The target is a bacterial VOC family protein.

Target sequence: MSQIELIFDHVGVPTDEKQPSEDWVEATRVWVTNPRDHKYHIEYLRFEPDTPCRWEVVNLPHVAYRVKAEDFPKLIEGVEILIEPFDVDDNLSIAYVKKDGMPVEYMVFKDPNVWFGKETEA

Starting minibinder sequence: SEEEREELEQELIEIIAEIFILFYKAKNVAAQVNNPELQELVEEGKERLREIVERGEEGETSEELYEEMKDFADFLAELLEALEEAKAQQ

All structures and binding outcomes here are predictions drawn from a modeled interface, not measurements.

## Round 1: A17S+I21T+T61K

A17S+I21T+T61K is computed to be strongly unfavorable, so the starting sequence remains the working design. On the binder's first helix, A17 and I21 rest against target F8 and V63, while loop residue T61 grazes target K39. The variant cannot be placed reliably. Hydroxyl groups plausibly suit that hydrophobic surface poorly, though no replacement is tested alone.

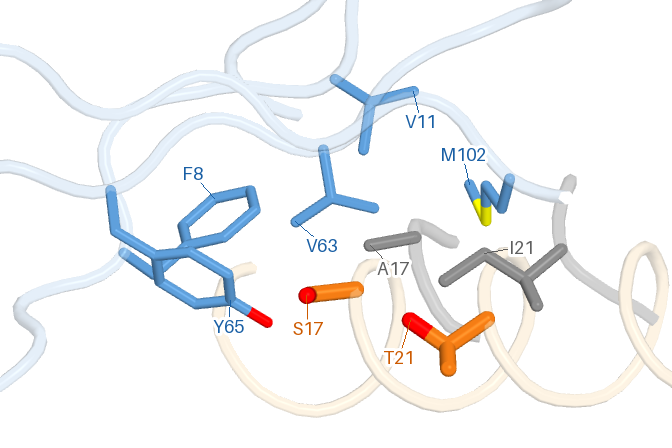
A17S and I21T, with old side chains in gray, new ones in orange and target residues, including F8 and V63, in blue. Each close-up shows one of several predicted models, with close polar atoms joined by dashes; the text counts only contacts that most of the models share.

## Round 2: F20R

With F20R, computed binding goes down sharply. Binder F20 lies against V11, V13 and I42 on the target's strands, and the arginine variant finds no dependable binding position. Burying a charge in this nonpolar patch is the likely cost.

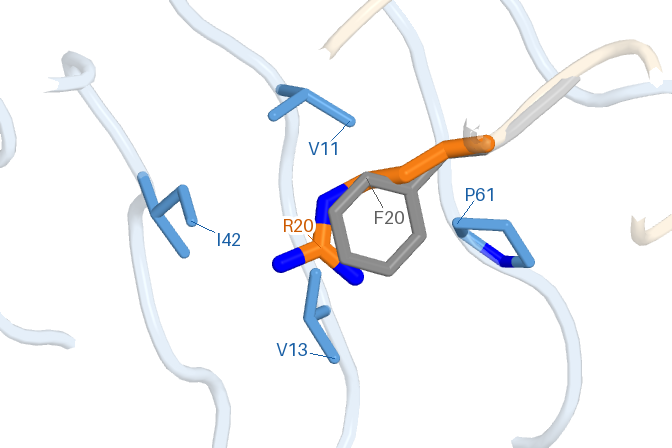
F20R laid onto the earlier design's pose, beside target V11, V13, I42 and P61.

## Round 3: I13L+F20L+I52F

I13L+F20L+I52F is predicted to diminish binding greatly. Binder I13 normally meets target F8, Y40 and H41, binder F20 covers the nonpolar patch, and binder I52 skims target Y40. The variant's placement is uncertain. All three replacements are hydrophobic, which suggests that shape matters too.

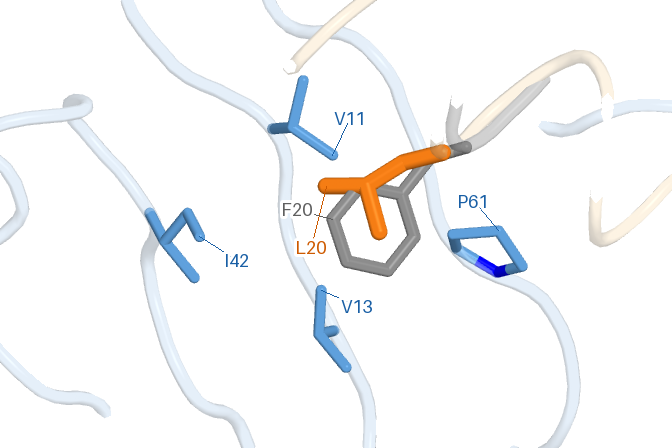
F20L beside target V11, V13, I42 and P61.

## Round 4: L65E

L65E is predicted to boost binding greatly and enters the working design. Leucine on the binder's third helix hardly reaches target Y40. Glutamate lies against that tyrosine, hydrogen-bonds to it and forms a salt bridge with target K39, which gives up its bridge to binder E9. The carboxylate probably helps by satisfying both polar side chains of this target loop at once.

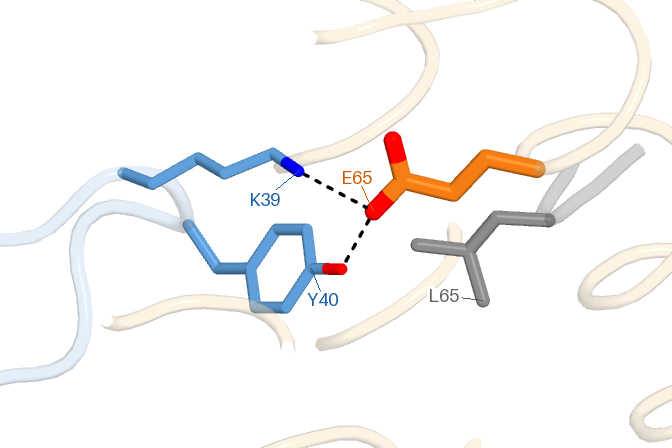
L65E with target K39 and Y40.

## Round 5: Q10V+E14Y+A17I

Computed binding goes down steeply with Q10V+E14Y+A17I, and the set is dropped. Binder Q10 brushes target F8, while E14 and A17 press against it, the alanine also meeting target V11. No trustworthy arrangement emerges for the variant. Added bulk may hold the helix off the target's strands, but the individual effects are unresolved.

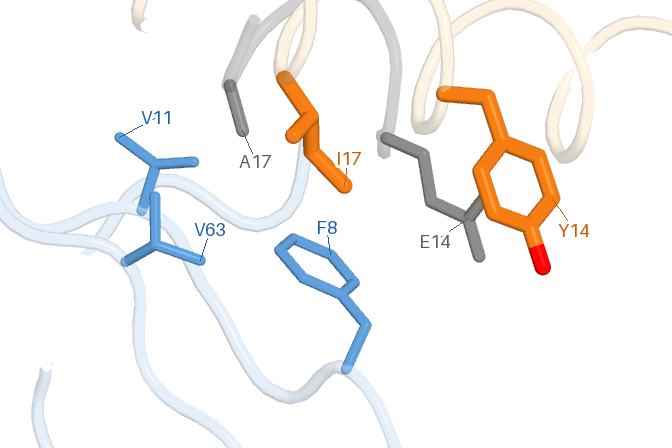
A17I and E14Y near target F8, V11 and V63.

## Round 6: E57D

E57D is computed to be highly unfavorable. Glutamate on the binder's second helix only grazes target H38, whereas aspartate sits against it and hydrogen-bonds to the target K39 backbone. Meanwhile, binder F20 loses target V13 and I42, and binder A17 loses target V11. The shorter side chain may draw the binder toward the loop at the expense of hydrophobic contact.

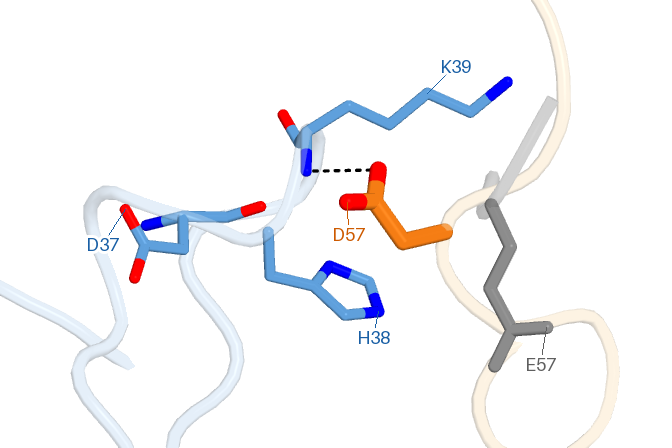
E57D beside target D37, H38 and K39.

## Round 7: F20V+K25A+Q89N

F20V+K25A+Q89N sends computed binding far down. Binder V20 keeps target V11 and reaches P61 but lets go of V13 and I42. Alanine removes binder K25's salt bridge to target D100 and its contact with target M102, while position 89 stays off the interface. Either set of losses could contribute.

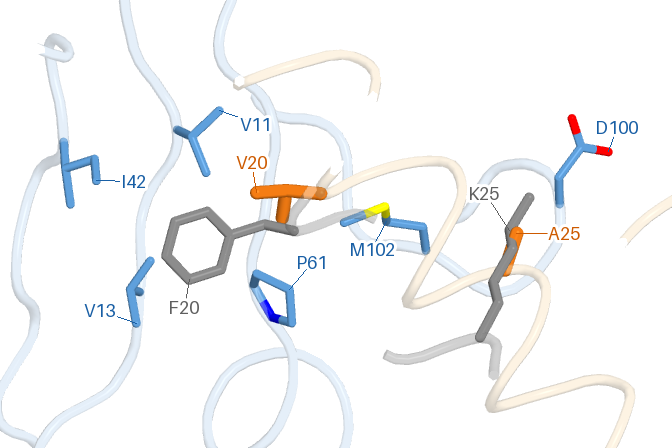
F20V and K25A with target V11, V13, I42, P61, D100 and M102.

## Round 8: I13P+N28L+E43A

I13P+N28L+E43A is computed to be favorable and joins L65E in the working design. Proline, though often disruptive in a helix, retains isoleucine's contacts with target F8, Y40 and H41. Binder N28 scarcely meets target L60, but leucine settles against both W55 and L60. Position 43 has no lasting target contact. The added hydrophobic contact is a plausible, unisolated source of the gain.

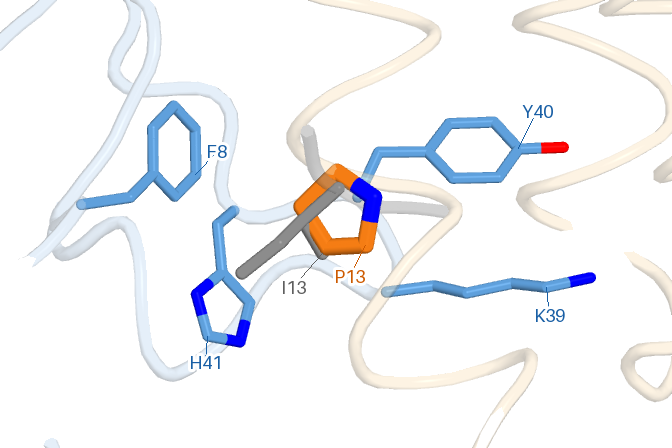
I13P among target F8, K39, Y40 and H41.

## Round 9: I16A

I16A leaves computed binding essentially unchanged and is not adopted. Alanine touches target Y40 just as isoleucine does, so the larger side chain appears dispensable here.

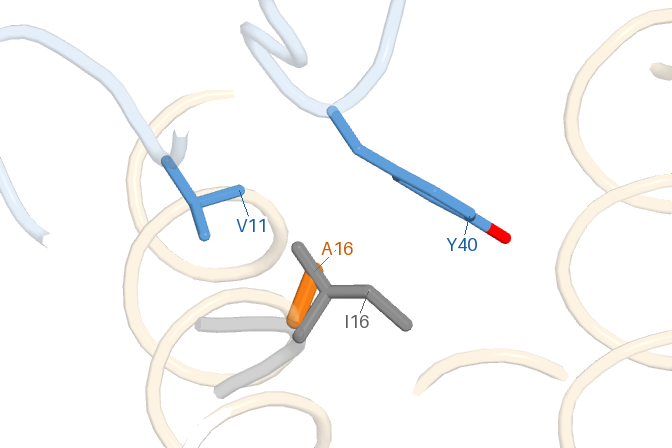
I16A near target V11 and Y40.

## Round 10: E7R+Q39R+E78A

E7R+Q39R+E78A is predicted to be neutral, and the working design stands. These binder positions, one on each helix, do not consistently engage the target before or after, which may explain why the shift toward positive charge matters little.

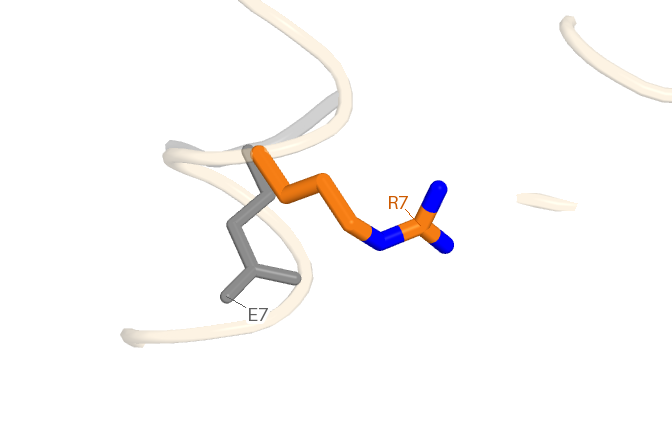
E7R, with no target residue close enough to draw.

## Round 11: L12M+Y24W+F72H

L12M+Y24W+F72H is predicted to diminish binding substantially. Methionine keeps leucine's contact with target Y40, and binder position 72 remains off the interface. Tryptophan trades tyrosine's contact with target P61 for L60 and M102. The binder's second helix gains contacts, but its E14, A17 and F20 lose target F8, V11 and I42, respectively, suggesting a shift away from the strands.

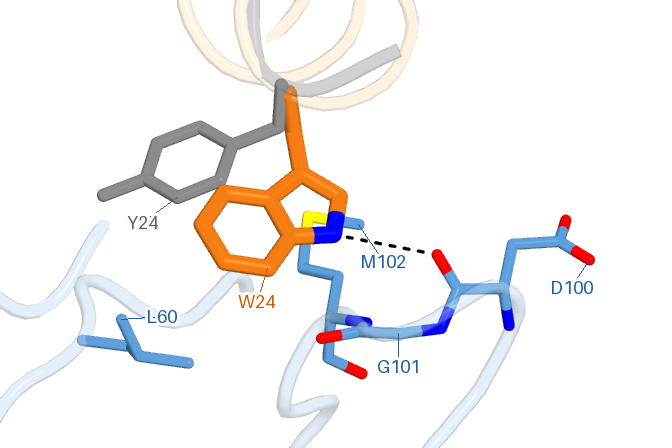
Y24W near target L60, D100 and M102, with the old binder laid onto the new pose.

## Round 12: F20V

F20V alone is computed to be unfavorable and is set aside. In the working design, phenylalanine spans target V11, V13, I42 and P61, while valine reaches only V11 and P61. Binder E65 also loses its salt bridge to target K39 and its hydrogen bond to target Y40, so the cost may extend beyond the nonpolar patch.

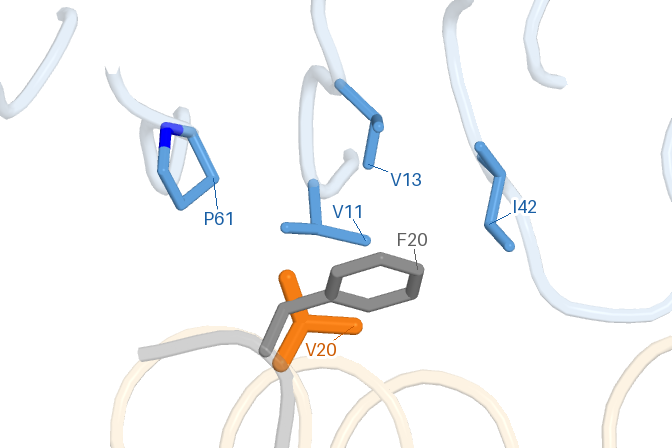
F20V against target V11, V13, I42 and P61.

## Round 13: I16Q+F20I+Y24L

With I16Q+F20I+Y24L, computed binding goes down by a wide margin. The original residues cover target Y40, the nonpolar patch and P61, and the variant has no convincing docked position. Removing two aromatic rings while adding a polar amide may erode that hydrophobic face too far.

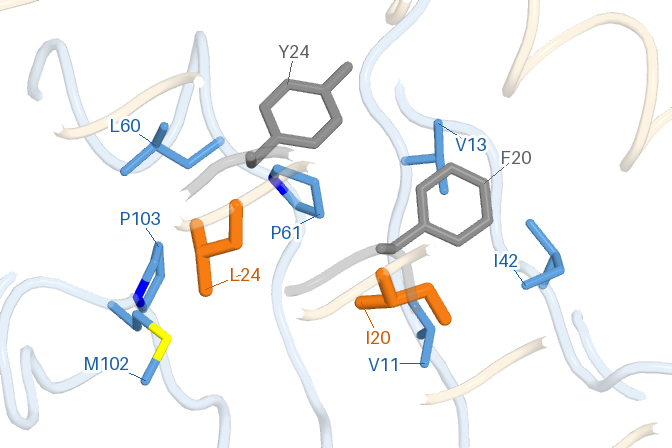
F20I and Y24L near target V11, V13, I42, L60 and P61.

## Round 14: I16A+F20V+T61V

Computed binding goes up with I16A+F20V+T61V, and all three enter the working design. Binder A16 still touches target Y40, and binder V20 holds target V11, V13 and P61, giving up only I42. In the binder's loop, V61 lies against target K39, which threonine only skimmed.

Alone, I16A is predicted to be neutral and F20V unfavorable. The gain could therefore come from V61 meeting the lysine's nonpolar stem, from two smaller side chains letting the helix seat differently, or from both.

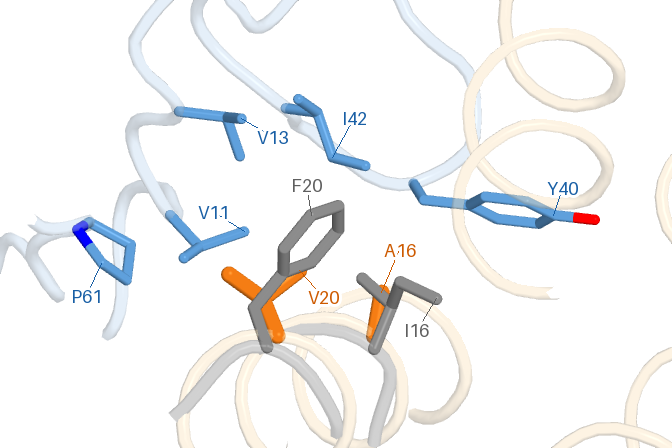
F20V and I16A with target V11, V13, Y40, I42 and P61.

## Round 15: P13L+Y24M+E65R

P13L+Y24M+E65R is computed to be very unfavorable. Binder position 13 loses target F8, and position 24 keeps target P61 but loses L60. Arginine preserves the hydrogen bond to target Y40 but not the salt bridge to K39. Reversing the charge beside that lysine probably hurts, although the lost hydrophobic contacts may share the blame.

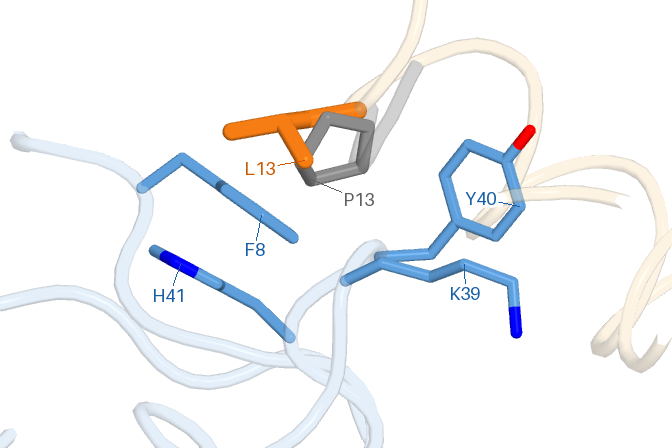
P13L among target F8, K39, Y40 and H41.

## Round 16: P13I+A16I+E65L

P13I+A16I+E65L, which restores three starting residues, is predicted to diminish binding severely. Both isoleucines keep their positions' target partners, while leucine touches target Y40 without glutamate's hydrogen bond or salt bridge. That loss agrees with round 4, though added bulk could also matter, since binder V20 slips off target V13.

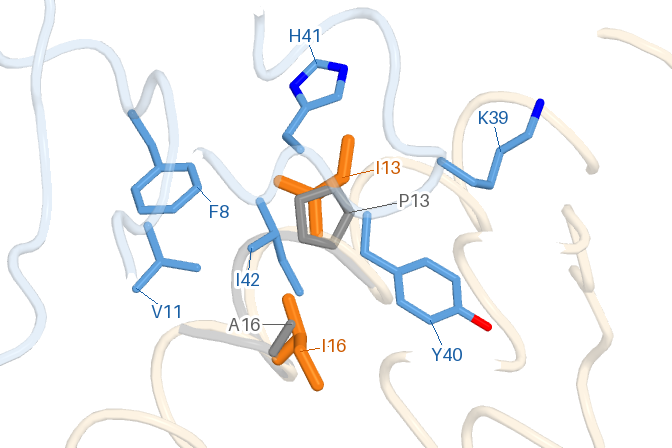
P13I and A16I near target F8, V11, Y40 and H41.

## Round 17: V20I+E57N+E65W

Under V20I+E57N+E65W, computed binding goes down. Isoleucine meets the same target residues as valine. Asparagine hydrogen-bonds to target H38 in place of glutamate's partner, Y44, and tryptophan bonds to target Y40 but cannot form the salt bridge. Binder E9 pairs with target K39 instead, apparently without making up for the losses.

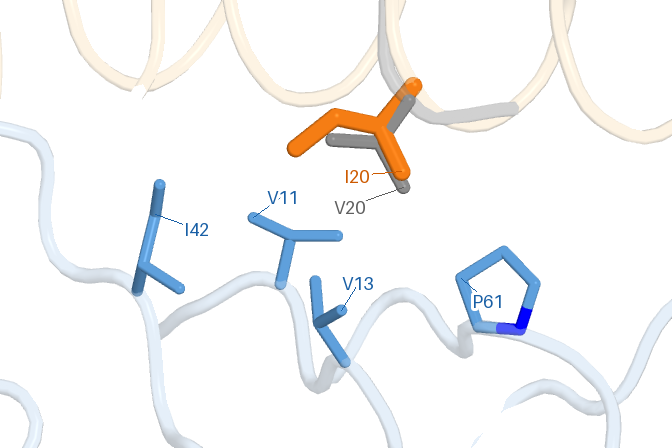
V20I against target V11, V13, I42 and P61.

## Round 18: E57V

E57V is predicted to diminish binding, so glutamate stays. Binder E57 now lies along target Y44 and hydrogen-bonds to it, whereas valine merely brushes target D37 and H38. Together with E57D, this suggests that the position benefits from glutamate's reach.

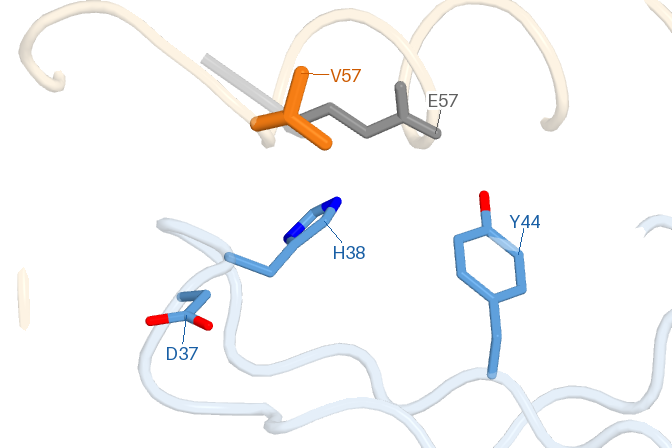
E57V beside target D37, H38 and Y44.

## Round 19: E58Y

Computed binding holds about level with E58Y, which is not kept. This binder loop position hydrogen-bonds to target K39 through its backbone in both versions, which probably makes the side chain unimportant.

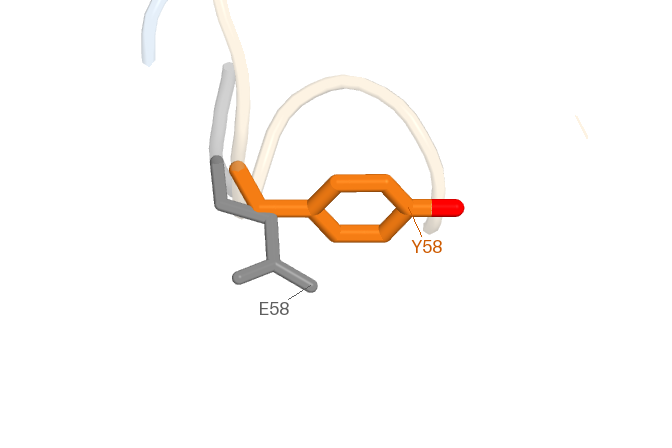
E58Y, with no target residue near enough to be shown.

## The resulting design

The best design overall comes from round 14 and is predicted to bind far better than the start, with a confidently modeled interface. It carries I13P+I16A+F20V+N28L+E43A+T61V+L65E.

Final sequence: SEEEREELEQELPEIAAEIVILFYKAKLVAAQVNNPELQELVAEGKERLREIVERGEEGEVSEEEYEEMKDFADFLAELLEALEEAKAQQ

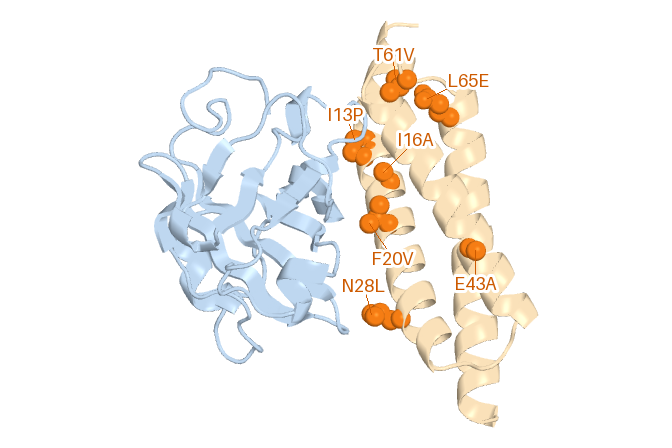
The whole final complex, with the target pale blue, the binder pale orange and side chains that differ from the start as orange spheres.

## What the target wants

The predictions favor a binder that surrounds target K39 and Y40. Glutamate at binder position 65 has the clearest support, bonding to both, while binder L12, P13, A16, I52, V61 and M69 supply nonpolar contact. Glutamate is also preferred at binder position 57, where it reaches target Y44.

Along the target's hydrophobic surface, from F8, V11 and V13 to L60, P61 and M102, the favored binder offers a small A17, nonpolar residues at 20, 21 and 28, and Y24. Much of this evidence comes from combined replacements, and valine at 20 is favorable only alongside A16 and V61. The predictions argue against arginine at binder position 20, shorter side chains at 57 and loss of the acid at 65, and more tentatively against bulk at 17, hydroxyl groups at 17 and 21, or replacing Y24.